The site on this target, a DUF982 domain-containing protein from an unclassified Sinorhizobium, poses a problem of mixed chemistry. Its helices expose leucine, methionine and alanine side chains, bordered by charged and polar groups. A binder must cover the oily surface while replacing the hydrogen bonds to water that it takes from the polar rim. The structures and binding effects described here are model predictions, and experiments might show otherwise.

Target sequence: MEDRKPFDPLTFETGRKPGEWRDIGNTADVALWLMQEWRGDPDGEAYQTALKVCLWVLDGQLPADDAREAFKAALKEAGLFFRE

Starting binder, a 125-residue nanobody (VHH): EVQLQASGGGFVQPGGSLRLSCAASGYIGTINIIGWFRQAPGKEREFVSAISWRGSGDTYYADSVKGRFTISRDNSKNTVYLQMNSLRAEDTATYYCAPLFSLGFVKYINELDYWGQGTQVTVSS

Predicted structure:
């Protein structure tokens, strides 16, 4: 019913506490994380781009993998690791 | 993490007024917009009103509440208010506040349904 725009999952460092990692596998969850849990610089270019890309993906204008790639760029900008 | 706490609900007669509060705490640096949403029993959550938090304080209203509800903010208290006047039975719902990056996300609120506790507003004679 709801379209969350799934992609191949990745595991990422949350930045909330040392050694905490989470799995993420859809665009809606990326958008929610970036809006509610993000610990990186909210003025970061890659961070803001990731939210814009998430919106375009939810609108059906970009493939879900674009949100996955934009999220990885935001993680790199924030100095957070991820595994694919 | 950002934490938004909605409060101020209650019972009121048709035509009455209530003022809801949304207090922000935690890591508020990611908040661009704070939006109010409501959910009546058996219905989906719907947009009510929003205010720009980091910007100029621009306000937005769903058509069903324009002229009756007024959103405002007090940045010194990290709080957004929703003044609800001329209340009607159809305003009965649980009211939630939530952060948004942009209003484009409003239509996806069901996909983003990890928002906290709400406050109950009941309008009945």
């Amino acid at each position: 019913m709801e379209d969350r725009k799934p992609f191949d999952p990745l595991t990422f460092e949350t930045g909330r506490k040392p050694g905490e990692w989470r799995d993420i596998g859809n665009t809606a969850d990326v958008a929610l994380w970036l809006m509610q849990e993000w610990r990186g610089d909210p003025d970061g270019e890659a961070y803001q781009t990731a939210l814009k890309v998430c919106l375009w993906v939810l609108d059906g204008q970009l493939p879900a993998d674009d949100a996955r790639e934009a999220f990885k760029a935001a993680l790199k900008e924030a100095g957070l690791f991820f595994r694919e | 993490e950002v934490q938004l706490q909605a409060s101020g609900g209650g019972f009121v007669q048709p035509g009455g007024s209530l003022r809801l509060s949304c207090a922000a705490s935690g890591y508020i640096g990611t908040i661009n917009i704070i939006g109010w949403f409501r959910q009546a029993p058996g219905k989906e959550r719907e947009f009510v009103s929003a205010i720009s938090w980091r910007g100029s304080g621009d306000t937005y209203y769903a058509d069903s509440v324009k002229g009756r509800f007024t959103i405002s903010r007090d940045n010194s208290k990290n709080t957004v208010y929703l003044q609800m006047n001329s209340l009607r039975a159809e305003d009965t719902a649980t009211y939630y506040c939530a952060p948004l990056f942009s209003l484009g996300f409003v239509k996806y609120i069901n996909e983003l349904d990890y928002w906290g506790q709400g406050t109950q507003v009941t309008v009945s004679s």

Residues are numbered sequentially along each chain, without an antibody numbering scheme. The binder presents mainly its third hypervariable loop, CDR3, to the target helices, with further contacts from CDR1, CDR2 and the framework. Each candidate is made from the running best, initially the starting design, and compared with it.

## Candidate 1: G29A/F105L

The thing to know about G29A/F105L is that it is predicted to weaken the interaction greatly. In the starting binder, CDR1 Gly29 grazes target Pro42, while CDR3 Phe105 nestles among target Ala31, Met35, Leu51, Leu55 and Leu58. The mutant cannot be placed reliably. Leucine may fill that hydrophobic patch poorly, but the two mutations cannot be judged separately.

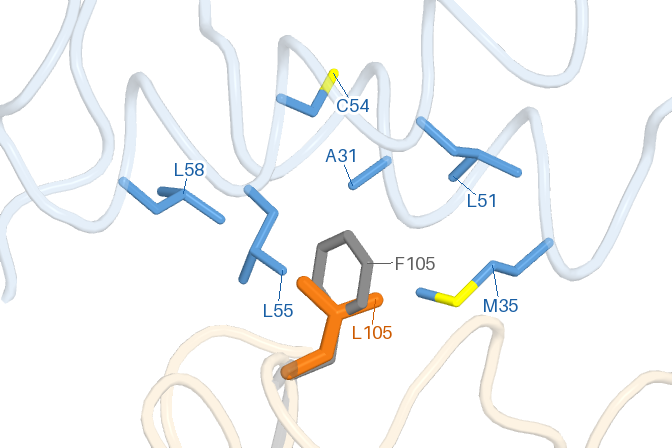
F105L, laid onto the earlier design's pose near target Met35, Leu51 and Leu55, with the old side chain gray, the new one orange and target residues blue. In every panel, a dashed line is a polar contact in that particular model; only those that persist from model to model count as bonds in the text.

## Candidate 2: P99Y/Y114V

Engineered into the running best, P99Y/Y114V sharply loosens predicted binding. Both positions are in CDR3: Pro99 lies at the fringe of target Met35 and Gln36, and Tyr114 rests against target Leu32. No dependable binding geometry emerges for the mutant. Removing proline's backbone constraint or shrinking the aromatic side chain could each unsettle the loop.

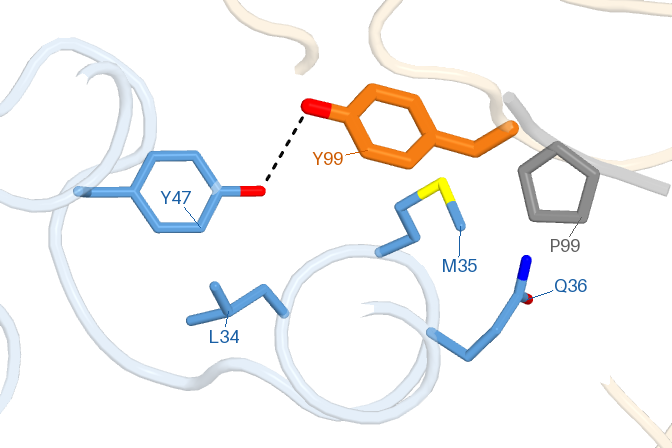
P99Y with target Leu34, Met35, Gln36 and Tyr47.

## Candidate 3: T30L/L112I

If T30L/L112I is introduced into the binder, binding is expected to weaken greatly. CDR1 Thr30 originally meets target Trp38, and CDR3 Leu112 covers target Ala28. Both replacements are hydrophobic, yet the mutant's placement is uncertain. One removes a hydroxyl and the other moves a branch nearer the backbone, so polarity or shape could be responsible.

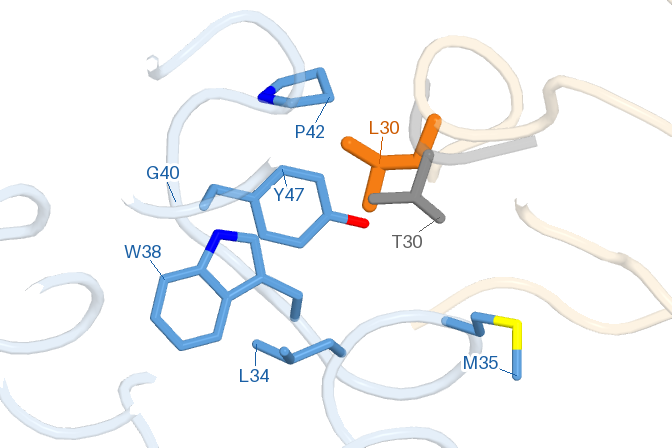
T30L, laid onto the earlier design's pose near target Met35, Trp38 and Pro42.

## Candidate 4: G104Y

The thing to know about G104Y is its large predicted cost to the interaction. CDR3 Gly104 only skims target Leu55, and with tyrosine there the model finds no convincing complex. Glycine may allow a backbone turn or close approach that a bulky ring prevents.

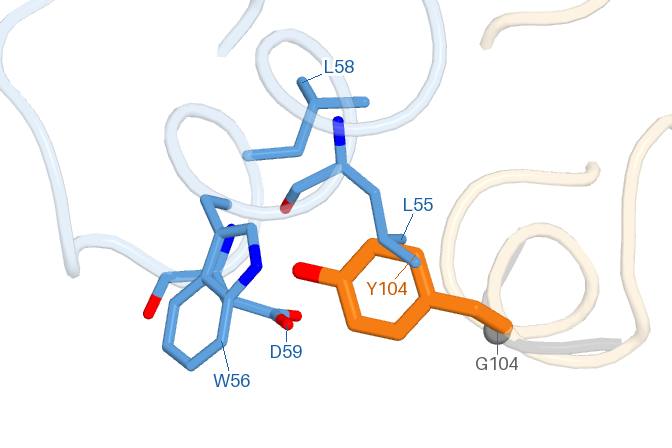
G104Y, laid onto the earlier design's pose near target Leu55, Trp56, Leu58 and Asp59.

## Candidate 5: T30M

Engineered into the running best, the T30M mutation loosens modelled binding severely. Binder Thr30 sits against target Trp38, whereas the methionine variant has no well-defined orientation. Although methionine often suits an aromatic neighbour, this lone mutation suggests that threonine's compact shape or hydroxyl matters more here.

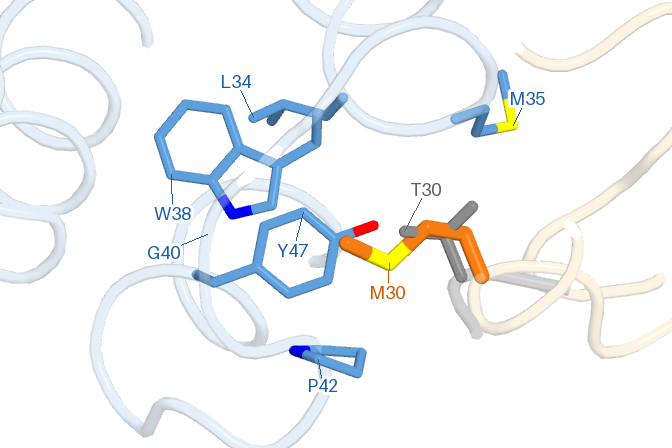
T30M with target Met35, Trp38, Pro42 and Tyr47.

## Candidate 6: G104R/Y114F

If G104R/Y114F is introduced, predicted binding falls steeply. The binder's Gly104 and Tyr114 adjoin target Leu55 and Leu32, respectively, but their replacements cannot be located with confidence. Arginine, like tyrosine before it, may be too large for position 104. The effect of removing the Tyr114 hydroxyl cannot be read from this pair.

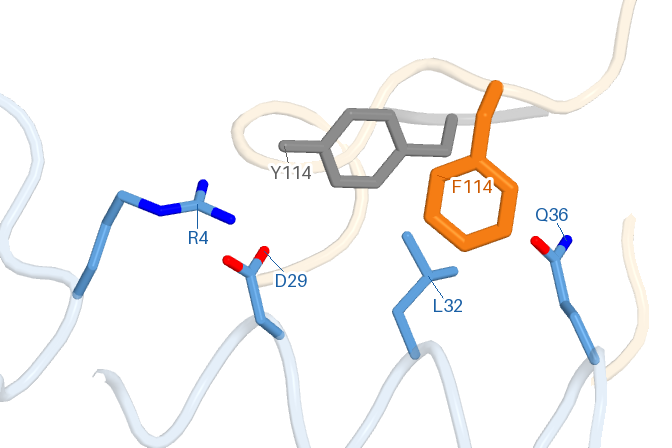
Y114F, laid onto the earlier design's pose near target Arg4, Asp29, Leu32 and Gln36.

## Candidate 7: F101Y/G104P

The thing to know about F101Y/G104P is that it greatly weakens the computed interaction. CDR3 Phe101 lies across target Met35, Gln48, Leu51 and Lys52, with binder Gly104 near target Leu55. The mutant's binding mode is unresolved. An added hydroxyl could be costly to bury, and proline restricts the backbone where glycine leaves it free. Either might account for the loss.

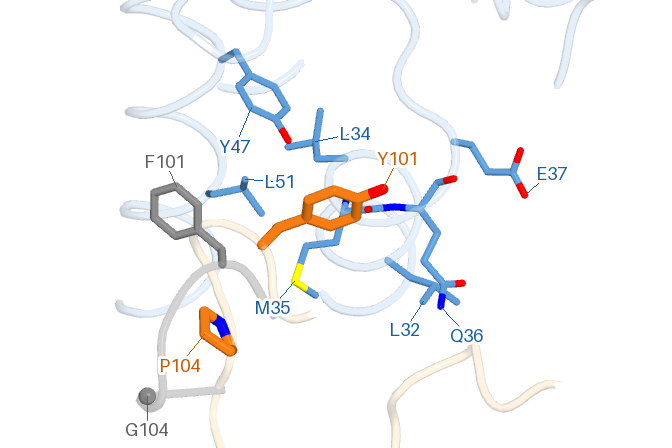
F101Y/G104P, laid onto the earlier design's pose, with target Leu32, Met35, Tyr47 and Leu51.

## Candidate 8: L112T

Engineered into the running best, the L112T mutation is predicted to loosen binding drastically. Binder Leu112 makes a nonpolar contact with target Ala28, and the threonine variant yields no trustworthy arrangement. Alanine offers only a methyl group, so the binder probably has to supply the reach, which the shorter, more polar threonine lacks.

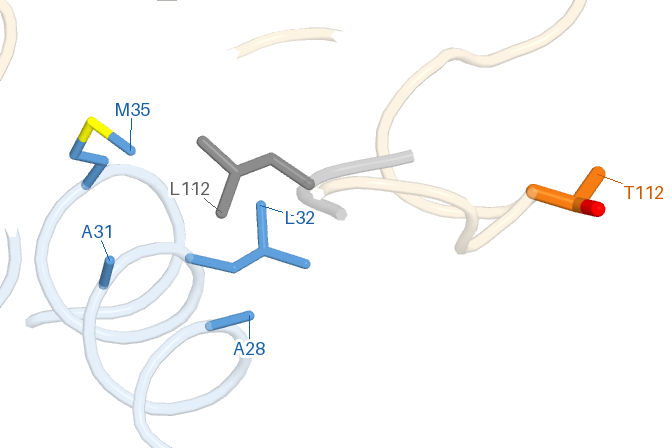
L112T, laid onto the earlier design's pose near target Ala28, Ala31, Leu32 and Met35.

## Candidate 9: Y108K

If Y108K is introduced, binding is expected to become much weaker. CDR3 Tyr108 leans on target Leu55, Leu58 and Asp59, and hydrogen-bonds to the backbone of the last two and to the Asp59 side chain. With lysine, the complex is ill-defined. A positive charge might suit the aspartate, but apparently cannot replace both the ring and its hydrogen bonds.

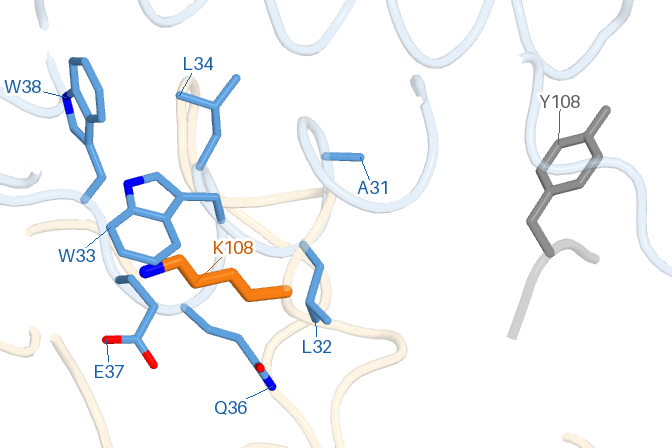
Y108K, laid onto the earlier design's pose, with target Leu32, Trp33, Gln36 and Glu37.

## Candidate 10: E111L

The thing to know about E111L is that it is predicted to strengthen the interaction greatly. CDR3 Glu111 lies against target Glu2 and makes a backbone hydrogen bond to target Arg4. Leucine keeps that bond and settles against target Asp3, while binder Thr30 gains contact with target Pro42. The benefit plausibly comes from removing a negative charge beside acidic residues and supplying a nonpolar surface. This candidate becomes the running best.

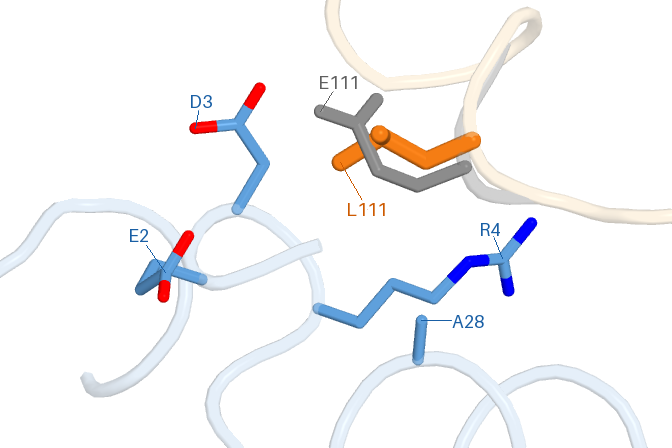
E111L with target Glu2, Asp3, Arg4 and Ala28.

## Candidate 11: F105W

Engineered into the running best, which now carries E111L, the F105W mutation loosens predicted binding. Tryptophan retains the contacts of binder Phe105 with target Ala31, Met35, Leu51, Leu55 and Leu58, and also reaches target Cys54. However, binder Phe101 loses touch with target Lys52. The larger ring may displace its neighbours, so touching more of the target need not mean a better fit.

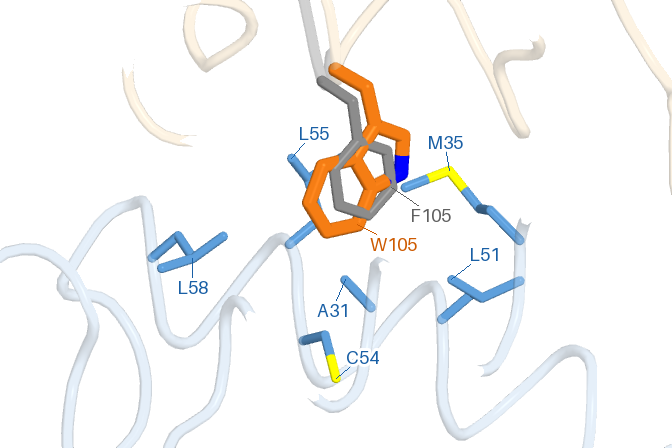
F105W with target Met35, Leu51, Cys54, Leu55 and Leu58.

## Candidate 12: F105V

If F105V is introduced, modelled binding weakens dramatically. Binder Phe105 spans the hydrophobic patch from target Ala31 and Met35 to Leu58, and the valine variant has no credible placement. Valine is probably too short to fill this space. Together with the tryptophan result, this suggests a preference for phenylalanine's size and shape.

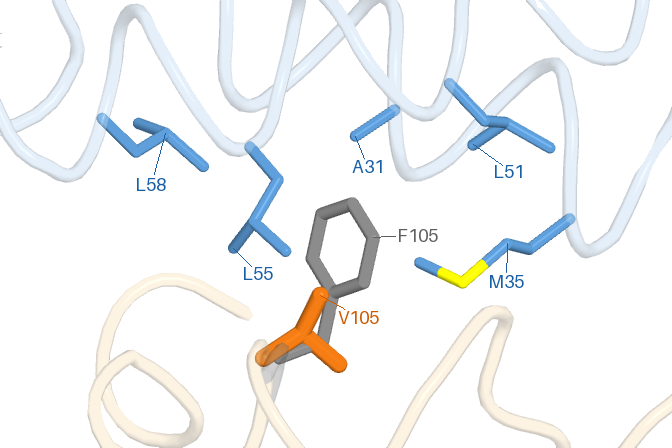
F105V, laid onto the earlier design's pose near target Ala31, Met35, Leu51, Leu55 and Leu58.

## Candidate 13: T30P/F105L

The thing to know about T30P/F105L is that the predicted interaction is far weaker. In the running best, binder Thr30 touches target Trp38 and Pro42 and hydrogen-bonds to the backbone of target Met35, while binder Phe105 fills its hydrophobic patch. The model cannot settle on a mutant complex. Proline cannot donate a hydrogen bond and leucine lacks the ring, but their shares of the loss are unknown.

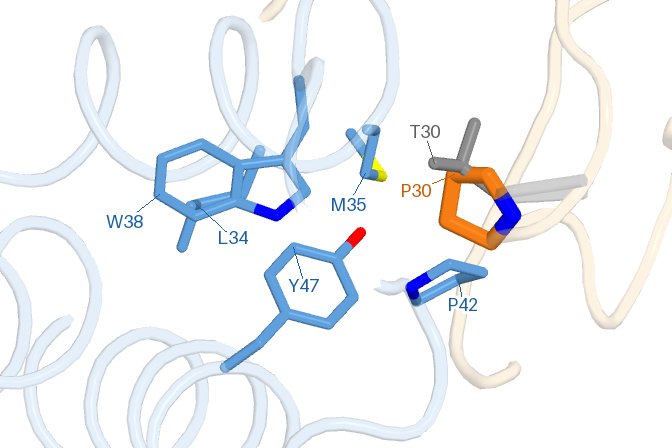
T30P with target Met35, Trp38, Pro42 and Tyr47.

## Candidate 14: S102G

Engineered into the running best, the S102G mutation greatly loosens computed binding. CDR3 Ser102 merely brushes target Leu55, and glycine makes no persistent contact. So small a change in contact does not explain the outcome. Glycine may leave the loop beside binder Phe101 too flexible.

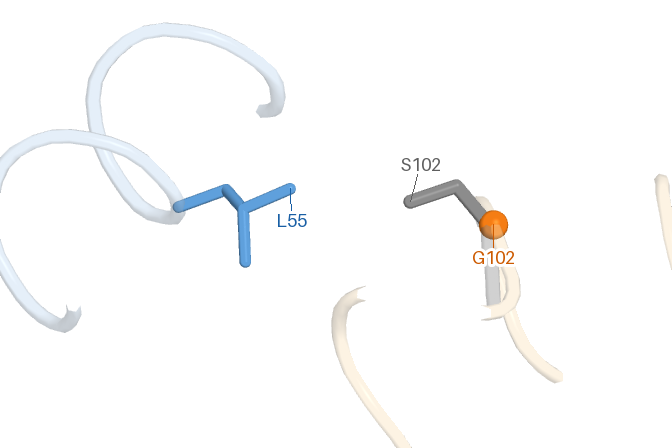
S102G with target Leu55.

## Candidate 15: Y27Q/Y114F

If Y27Q/Y114F is introduced, binding is predicted to improve. CDR1 Tyr27 lies against target Trp38 and Arg39 and hydrogen-bonds to the backbone of target Arg39 and Gly40, whereas glutamine keeps only the Arg39 contact. Binder Tyr114 touches target Leu32 and Gln36, but phenylalanine has no lasting partner, and framework Trp115 gains contact with target Gln36.

These mostly lost contacts do not readily explain the gain, and neither mutation can be credited alone. Still, the presence of Y114F here strengthens the suspicion that G104R drove the loss in candidate 6. Both mutations join E111L in the running best.

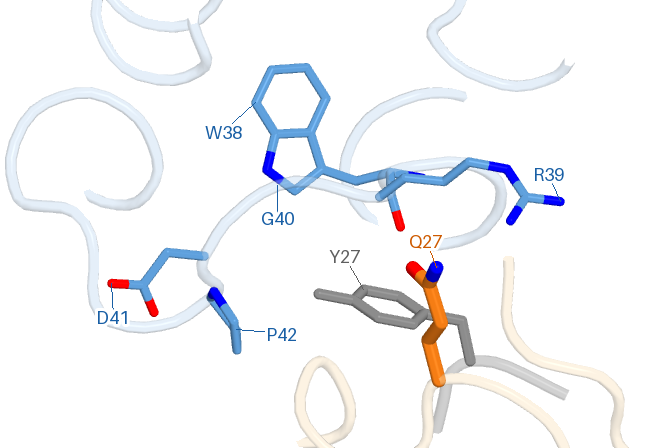
Y27Q with target Trp38, Arg39, Gly40 and Pro42.

## Candidate 16: L111Q

The thing to know about L111Q is that it sharply weakens the modelled interaction. In the running best, binder Leu111 fits against target Asp3, Arg4 and Ala28. Glutamine preserves the backbone hydrogen bond to target Arg4 but loses the side-chain packing. Since glutamine is uncharged, removing the original glutamate's charge seems insufficient, and leucine's nonpolar surface probably contributes in its own right.

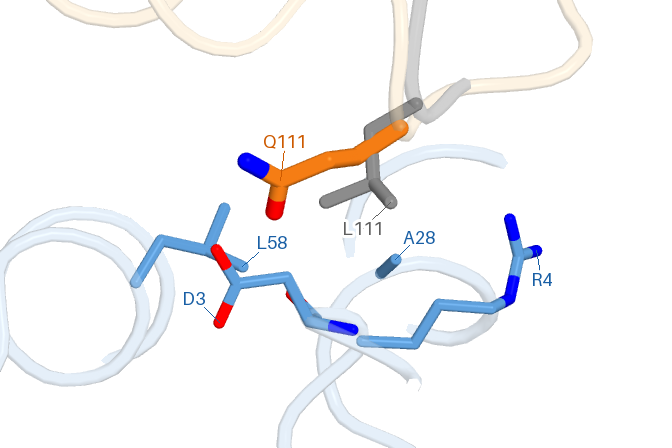
L111Q with target Asp3, Arg4, Ala28 and Leu58.

## Candidate 17: T30W/L111H

Engineered into the running best, T30W/L111H is expected to loosen binding severely. Binder Thr30 now rests on target Pro42, and binder Leu111 holds its contacts with target Asp3, Arg4 and Ala28. The mutant's position on the target is indeterminate. Bulk at position 30 and polarity at 111 both echo earlier losses, and either could be responsible.

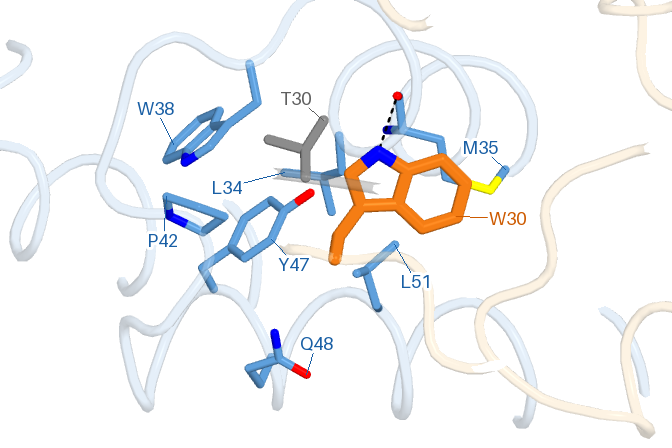
T30W with target Met35, Trp38, Pro42 and Tyr47.

## What the site asks of a binder

The best design overall is candidate 15, carrying Y27Q/E111L/Y114F. Its predicted binding is far stronger than that of the starting nanobody, and its interface is modelled with confidence.

Final sequence: EVQLQASGGGFVQPGGSLRLSCAASGQIGTINIIGWFRQAPGKEREFVSAISWRGSGDTYYADSVKGRFTISRDNSKNTVYLQMNSLRAEDTATYYCAPLFSLGFVKYINLLDFWGQGTQVTVSS

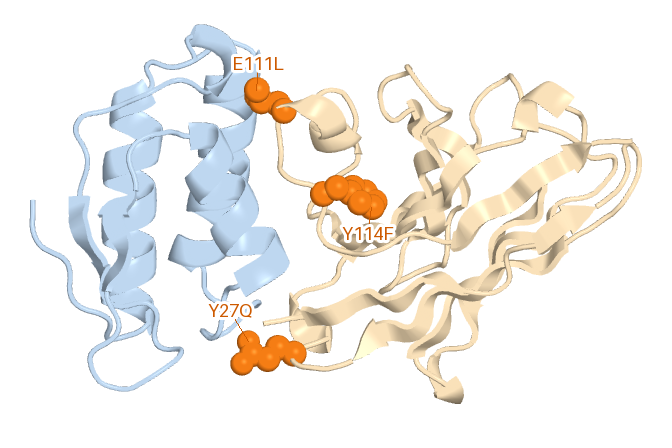
The whole final complex, with the target pale blue, the binder pale orange and the side chains that differ from the start as orange spheres.

The predictions favor a closely fitted hydrophobic CDR3. Binder Phe101 and Phe105 cover the surface around target Met35 and Leu51, with phenylalanine preferred at 105 over both valine and tryptophan. Binder Tyr108 combines ring contact with hydrogen bonds around target Leu58 and Asp59. Leucine suits binder positions 111 and 112, near target Ala28, and at 111 it is much preferred to glutamate or glutamine.

Around this core, the modelled salt bridges join binder Arg54 to target Asp43, binder Lys107 to target Asp59, and binder Glu1 to target Arg39, although Glu1 also lies near the like-charged target Glu37. Binder Val2 and Trp115 hydrogen-bond with target Gln36. These contacts are not tested by mutation, and binder Gln27 and Phe114 are supported only as a pair.

The predictions also favor keeping the binder's small residues Thr30, Ser102 and Gly104, however modest their contacts appear. They argue against bulk at 30 or 104, glycine at 102, lysine in place of Tyr108, and polar side chains at 111 or 112.